# A minibinder against the tail of a YtkA-like domain

Our target was a bacterial YtkA-like domain-containing protein. The site centred on the C-terminal tail of the chain shown here, where a tryptophan leads into a run of prolines and alanines and then a phenylalanine. It also took in nearby strands and loops.

Here is the target: MILTGAFLAEDARTVNSKLDVSGGVLSRFVLGPNRAARFVLVVLTRADGEDSDRRVDVKIVPPTLGEPLRMSFEAPEAAVGEYPGFAFFDIGVTLPVDGRWVVEVTGGGETLSLPLAVSSWEAPPPAAFA

And here is the starting binder, 94 residues long: NIVTATFRPDGSGGIPATIRPIDSEAEAERARRAYFRHFRRLYRQMGSARQFRRLAYMQENAALREIEKAPGIDKRRLRRAVRRMFRRVRAIAN

Co-folded model of the target and the binder:
């Protein structure tokens, strides 16, 4: 498998064997108070005639000193058929600090770097109830 | 009873809230207007109804948790008031 491209999005799905994407390209994220982020990694693929490995490794690198977040996915067989393909993966993570994160995507010996600017929402003023 | 709640992020991933009485109807009205103005601004900044509603649900749940902890208040009435207000907040994204 060869990665020919990658990007982040808010959502993705397959419709009639084609890729539908919502909220892409995602490069900025405003986190709520629990600092949870949920987004989709979209990868564009083609077959590598002798390499059948469909593994996609993801490393989410903080803007500060700290351990990267790591996860792995497997692209479906349909992504590496006769024609150029795609796959997408749901990512749910906690991002504890603001700043420029980097999502590193590795597959088939290729590594692509996707910037993700993370910021915090501003807390609301006091609410009144009756 | 008119109750004020403040919700803000903290380093532990929680949202601390404080419940205090308000004795002035004018103060309560100002607080309510400022609250909705803040959420309208937030929606414009986010540009996503999905993200906005998710955040509003988180704020609602934080308020409900603080009400549950608070002694000496009418929890059932306040929970209903919170749920009603956050239905209106989420409707900003309609």
């Amino acid at each position: 498998m060869i990665l020919t491209g990658a990007f982040l999005a808010e959502d993705a799905r397959t419709v009639n064997s084609k890729l539908d994407v919502s909220g892409g390209v995602l490069s900025r994220f405003v986190l709520g108070p629990n600092r949870a982020a949920r987004f989709v990694l979209v990868v564009l693929t083609r077959a590598d005639g002798e390499d059948s490995d469909r593994r996609v490794d993801v490393k989410i690198v903080p803007p500060t000193l700290g351990e990267p977040l790591r996860m792995s996915f497997e692209a479906p067989e349909a992504a590496v058929g006769e024609y150029p393909g795609f796959a997408f993966f749901d990512i749910g993570v906690t991002l504890p600090v603001d700043g420029r994160w980097v999502v590193e995507v590795t597959g088939g010996g290729e590594t692509l770097s996707l910037p993700l600017a993370v910021s915090s929402w501003e807390a609301p003023p006091p609410a009144a109830f009756a | 009873n008119i109750v004020t709640a403040t919700f803000r992020p903290d380093g532990s991933g929680g949202i601390p809230a404080t419940i205090r009485p308000i004795d002035s109807e004018a103060e309560a009205e100002r607080a309510r207007r400022a609250y909705f103005r803040h959420f309208r601004r937030l929606y414009r900044q986010m540009g996503s109804a999905r993200q906005f509603r998710r955040l509003a649900y988180m704020q609602e749940n934080a308020a409900l948790r603080e009400i549950e902890k608070a002694p000496g208040i009418d929890k059932r009435r306040l929970r209903r008031a919170v749920r009603r207000m956050f239905r209106r907040v989420r409707a900003i994204a309609n």

Keep in mind that the structures and the changes in binding were all computed, not measured in the lab.

At the start, the binder's first strand paired with the end of the tail, with backbone hydrogen bonds from binder V3 to target F129 and from binder A5 to target A127. Helix 1 laid Y35, H38 and F39 along the target's prolines. Binder L42, L55 and Q59 gathered around target W121, while V82 and M85, on helix 3, covered target F129.

I'll compare each mutant with the parent sequence, meaning the best design up to that point. Every substitution was in the binder.

## The paired strand and the helices around it

Let's begin with A5S, in strand 1, together with I22V, in strand 2. After these substitutions, the binder was predicted to bind more loosely. A5 had been hydrogen-bonded to target A127, whereas I22 had only grazed target A128. The mutant could not be placed reliably on the target, so there were no new contacts to inspect, and this pair alone could not tell us which change mattered. Neither was kept.

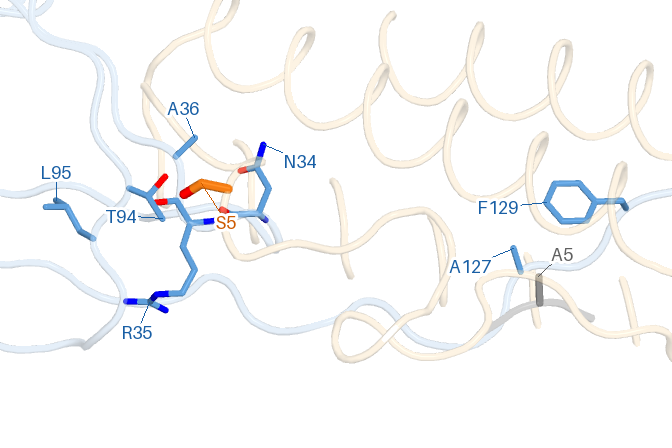
A5S laid onto the earlier pose near target A127 and F129, with the old side chain in gray, the new one in orange and target residues in blue. These views use one predicted model apiece and draw its polar contacts as dashes; the discussion ignores those that don't recur across predictions.

The R54F mutant, set against the parent sequence, was a weaker binder in the prediction. R54, on helix 2, had sat close to target R38, so you might have expected that removing a positive charge would help. The old contact did not explain the loss, and the phenylalanine's position was uncertain. The arginine stayed.

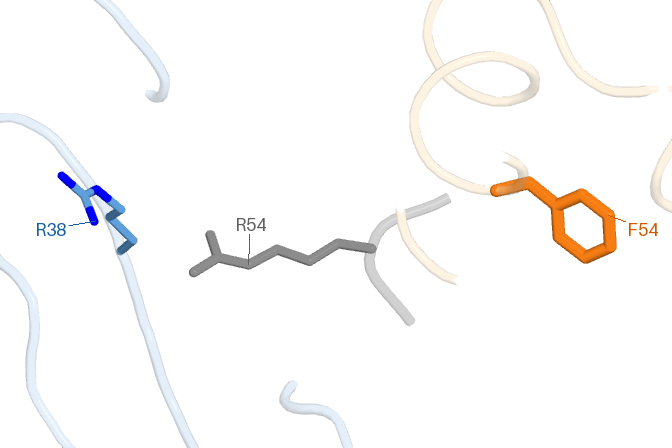
R54F superimposed on the earlier pose, beside target R38.

Next came A31K, in helix 1. It was dropped, with worse predicted binding. The alanine had made light contact with target P126 and A128, and no dependable pose emerged for the lysine. My inference is that a long, charged side chain was hard to accommodate so close to this nonpolar stretch of the tail.

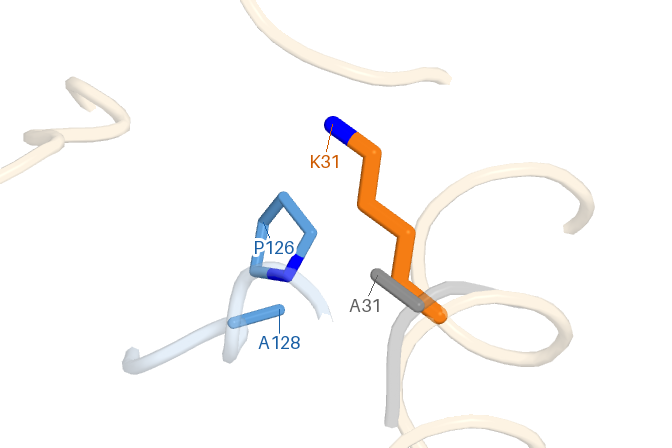
A31K laid onto the earlier pose, with target P126 and A128.

So, A5S by itself versus the parent sequence: the mutant was computed to bind more weakly, and was set aside. The serine was therefore enough to cause a loss without I22V. Again the complex was poorly defined. Serine can make the same backbone hydrogen bond that alanine made to target A127, so the cause probably lay in the side chain, perhaps a hydroxyl buried without a partner.

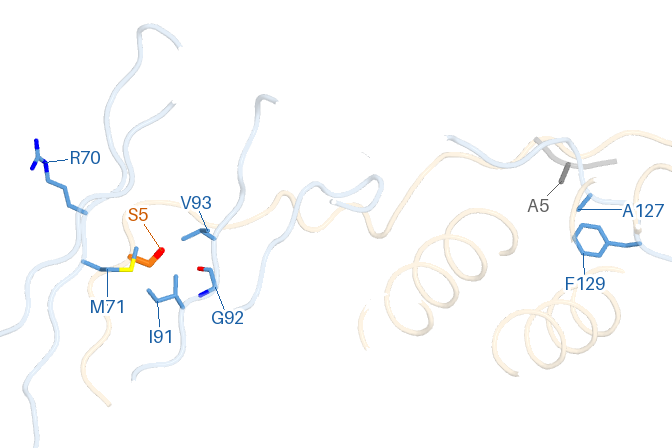
A5S overlaid on the earlier pose, among target residues including V93, A127 and F129.

## The face over the target's tryptophan and prolines

Incorporating L55N, in helix 2, left predicted affinity about the same, and the parent sequence was retained. The leucine had rested against target W121, and a small polar amide would ordinarily be a poorer partner for that ring. With no trustworthy placement for the mutant, the contacts could not explain why the change was tolerated.

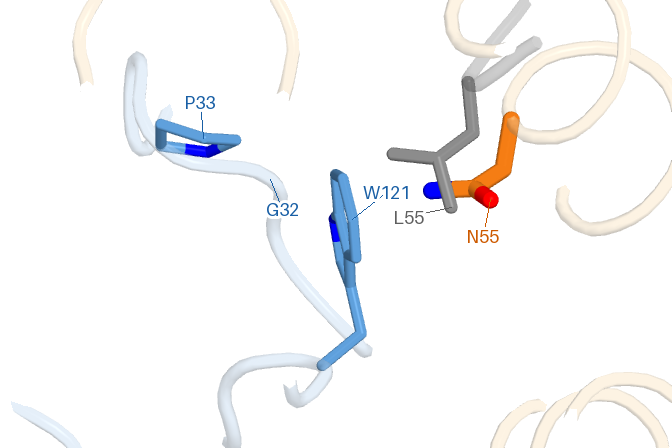
L55N with target G32, P33 and W121.

After Y35K, in helix 1, the binder was expected to hold the target more loosely, so the tyrosine stayed. Its ring had lain against target P124, P125 and A127, while the lysine mutant had no well-defined pose. Aromatic faces pair well with proline rings, and a flexible chain ending in a charge probably could not replace that broad surface.

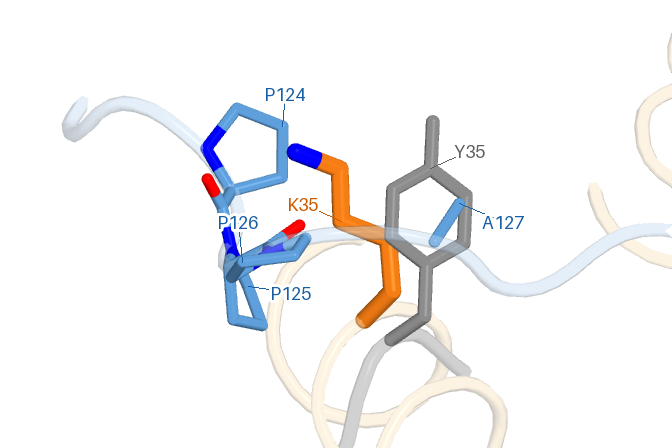
Y35K placed on the earlier pose, along target P124, P125, P126 and A127.

The mutant combining F39D, in helix 1, with S48Q, in the following loop, was a weaker predicted binder than the parent sequence and was not kept. F39 had contacted target W121 and P124, and S48 had just brushed target E10. Where the new side chains went was unclear. I suspect the carboxylate was unwelcome against those rings, but the two substitutions were not tested separately.

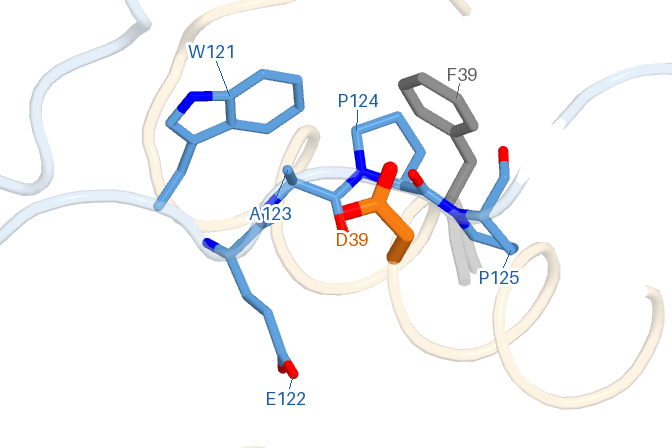
F39D laid onto the earlier pose, facing target W121 through P125.

Then came Q59L, in helix 2. It was a keeper, predicted to bind the target better, and it became the parent sequence. Both the glutamine and the leucine sat against target W121. Notice that the partner stayed the same while the chemistry changed. Leucine presumably covered the indole ring without the cost of pulling a polar amide out of water.

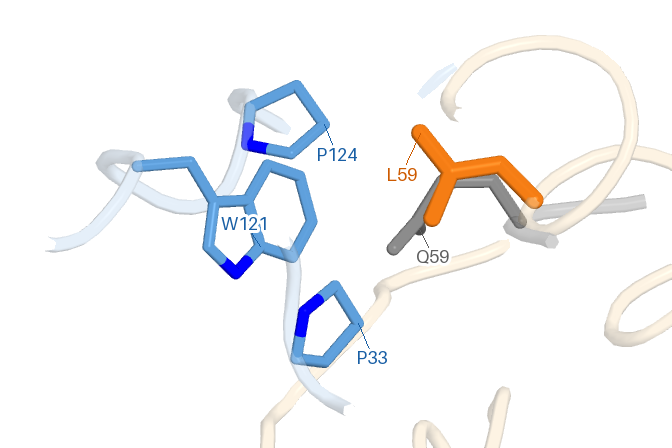
Q59L with target P33, W121 and P124.

## Along the far end of the tail

So, R77L, on helix 3, versus the new parent sequence: the mutant's modelled binding was weaker, and it was discarded. The arginine had scarcely reached target A130, and the leucine mutant gave no reliable complex. Such a faint contact explained little. A130 ends the chain shown, so a positive charge nearby may have been useful, but that is speculation.

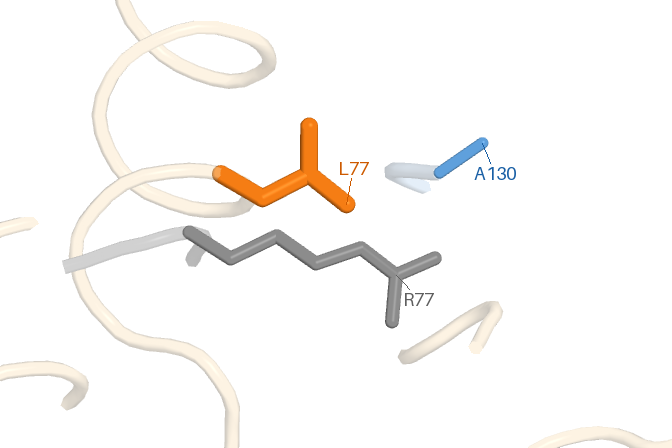
R77L beside target A130.

Incorporating A34G, in helix 1, reduced the predicted affinity, so the alanine remained. It had only skimmed target P125, and the glycine mutant could not be positioned with confidence. Alanine favors a helix and glycine loosens one, so the cost may have come from unsettling the helix that carried binder Y35, H38 and F39.

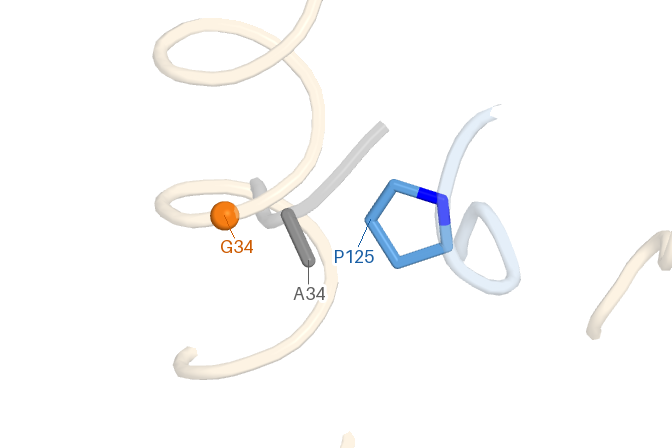
A34G beside target P125.

After T4L, in strand 1, the binder was predicted to bind tighter, and this substitution was carried forward. In the parent sequence, the threonine had touched target P126 and A127. The leucine lay against P126 and A128, plausibly adding nonpolar cover beside the paired backbones.

The interface also shifted farther away. Binder P9 met target A123, binder I15 met target W121, and binder Q45 formed a backbone hydrogen bond with target V30, while binder Q51 left target F29. Some of the benefit may have come from that wider adjustment.

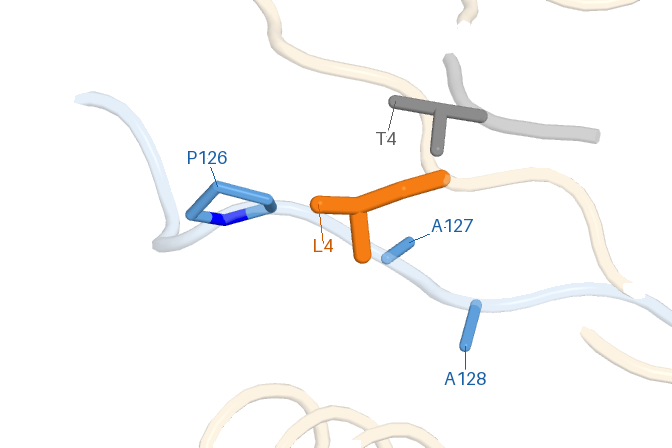
T4L with target P126, A127 and A128.

## Helix 1 and its neighbours

The mutant with F39K and G47R, set against the parent sequence, was a far weaker binder by prediction, and went no further. F39 had been resting on target P124, and G47, in the loop, had been at the fringe of target E10. No convincing pose was found for the mutant. As with F39D, a charge at position 39 accompanied a loss, which suggested that the proline needed a nonpolar partner. Replacing a flexible loop glycine could also have contributed.

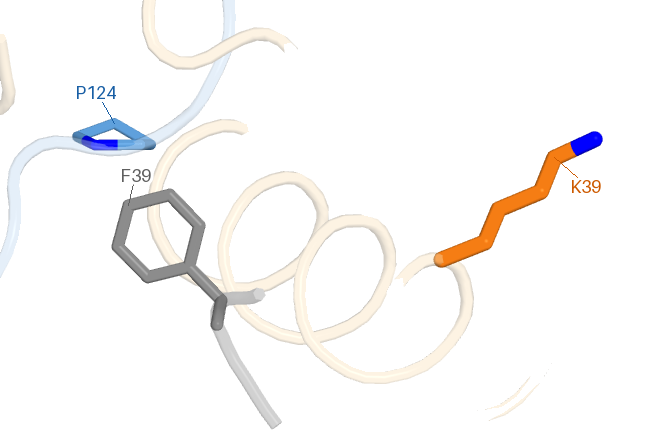
F39K superimposed on the earlier pose, next to target P124.

Q45W, late in helix 1, brought no real gain or loss in predicted binding, so the glutamine stayed. The tryptophan preserved both the backbone hydrogen bond and the packing with target V30. It also reached target R28, while binder H38 lost touch with target A123. A bond between backbones can survive a change of side chain, which may explain the tolerance here.

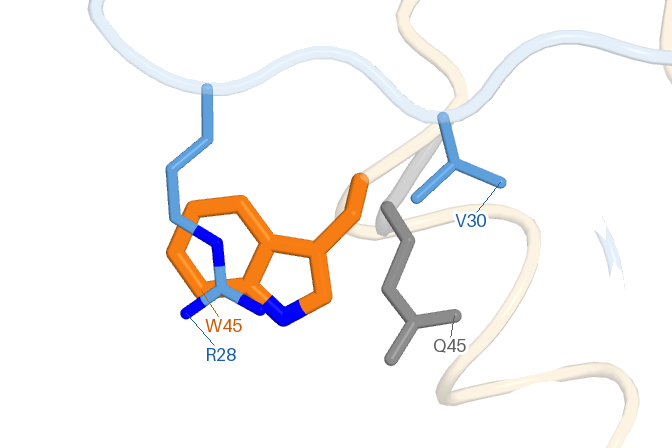
Q45W with target R28 and V30.

So, H38W plus Q51M, on helix 2, versus the parent sequence: the mutant was predicted to bind more weakly and was dropped. H38 had hydrogen-bonded to the backbone of target E122 and lain along E122 through P125. The tryptophan kept A123 through P125 and reached target W121, but gave up E122 and the hydrogen bond. Position 51 traded glancing contacts with target A36 and R38 for methionine packing against F29.

Elsewhere, binder F7, P9 and Y35 gained contacts with target prolines. However, binder P9 left target W121, binder F39 left target P124, and binder Q45 lost its hydrogen bond to target V30. My reading is that the new packing did not repay these losses, though neither substitution can be singled out.

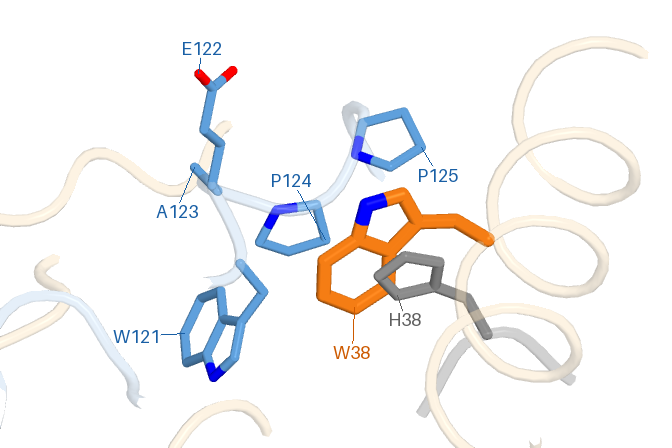
H38W along target W121 through P125.

Incorporating H38R with A81M, on helix 3, lowered the computed affinity, and the parent sequence stood. The arginine hydrogen-bonded to the backbone of target A123 instead of E122, and its packing narrowed to P124 and P125. The methionine settled against target A130, where the alanine had lightly touched F129 and A130. Meanwhile, binder M46, Q51 and L59 lost contact with target V30, A36 and W121, respectively. Histidine may have fitted this stretch of backbone particularly well, but both of its replacements came with a second substitution.

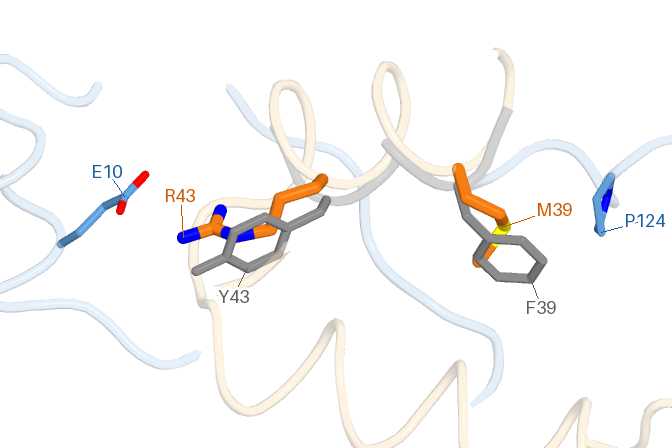
H38R with target E122, A123, P124 and P125.

After F39M and Y43R together, both in helix 1, the binder was expected to bind more tightly, and the pair entered the parent sequence. The methionine kept the phenylalanine's contact with target P124, consistent with a preference for nonpolar side chains there. Y43 had had no stable partner on the target, whereas R43 formed a salt bridge with target E10. Binder Q51 also came to rest on target A36. The salt bridge is an appealing explanation, but the gain belonged to the two substitutions jointly.

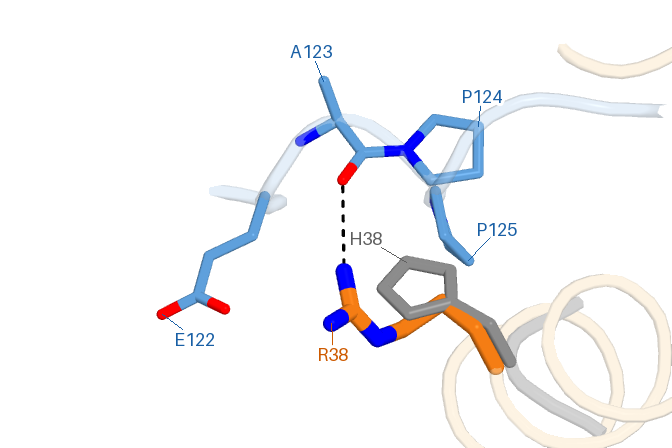
F39M and Y43R with target E10 and P124.

## Helix 2 and the surface facing it

The L59Q mutant, which restored the starting glutamine, was a weaker predicted binder than the parent sequence. By now the leucine was touching both target W121 and P124. The glutamine only grazed P124, and binder T6 also lost its contact with target P126. We have thus seen the same preference in both directions and in different backgrounds, which supports a role for nonpolar packing at position 59. The leucine stayed.

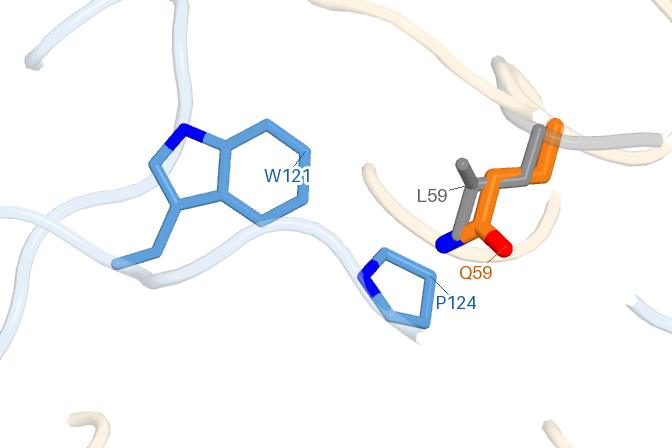
L59Q with target W121 and P124.

Now take P16E, in strand 2, with Q51E, in helix 2. This mutant was kept, with better predicted binding. Position 16 had no lasting target contact before or after, and position 51 sat against target A36 either way. Binder S48 gained a contact with target R38, while binder T6, P9 and M46 lost theirs with target P126, A123 and V30, respectively.

These contacts did not clearly explain the gain. A negative charge may have suited the neighbourhood of target R38, which faced an arginine-rich helix, but no new salt bridge appeared, and P16E could have acted through the binder's own fold.

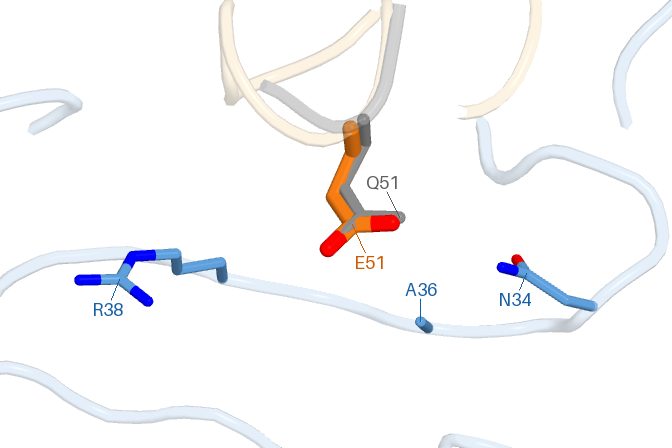
Q51E with target N34, A36 and R38.

## The whole interface

That mutant was the best design overall. It differed from the start by T4L, P16E, F39M, Y43R, Q51E and Q59L. Its predicted binding was far better than the starting binder's, and its interface was modelled with confidence.

Here is its sequence: NIVLATFRPDGSGGIEATIRPIDSEAEAERARRAYFRHMRRLRRQMGSAREFRRLAYMLENAALREIEKAPGIDKRRLRRAVRRMFRRVRAIAN

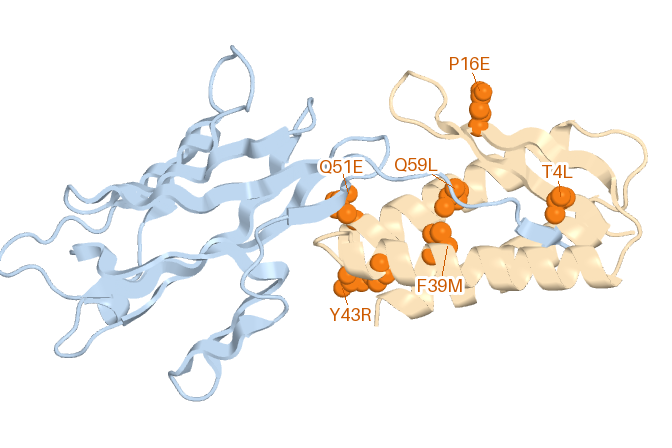
The whole final complex, with the target in pale blue, the binder in pale orange and the side chains that differ from the start as orange spheres.

So what did this target want from a binder? The predictions favored a strand paired with the tail, with binder V3 and A5 bonding to the backbone of target F129 and A127, and a leucine at position 4 covering P126 and A128. They favored nonpolar surroundings for the tail's rings. Binder P9, I15, L42, L55 and L59 surrounded target W121, with the clearest evidence for L59, and binder L78, V82, M85 and F86 enclosed target F129.

Along the target's prolines, the predictions favored tyrosine at binder position 35 and, judging from paired substitutions, a hydrogen-bonding histidine at 38 and a nonpolar side chain at 39. With the same caution, they favored arginine at 43, opposite target E10, and glutamate at 51, near target A36 and R38. Position 45 bonded through its backbone and tolerated a larger side chain.

The changes to avoid, by these predictions, were serine at binder position 5, lysine at 31 or 35, glycine at 34, probably either charge at 39, and the nonpolar replacements tried for R54 and R77. In short, the favored binder paired with the tail's backbone, covered its rings with nonpolar side chains, and kept its charges toward the edge of the site.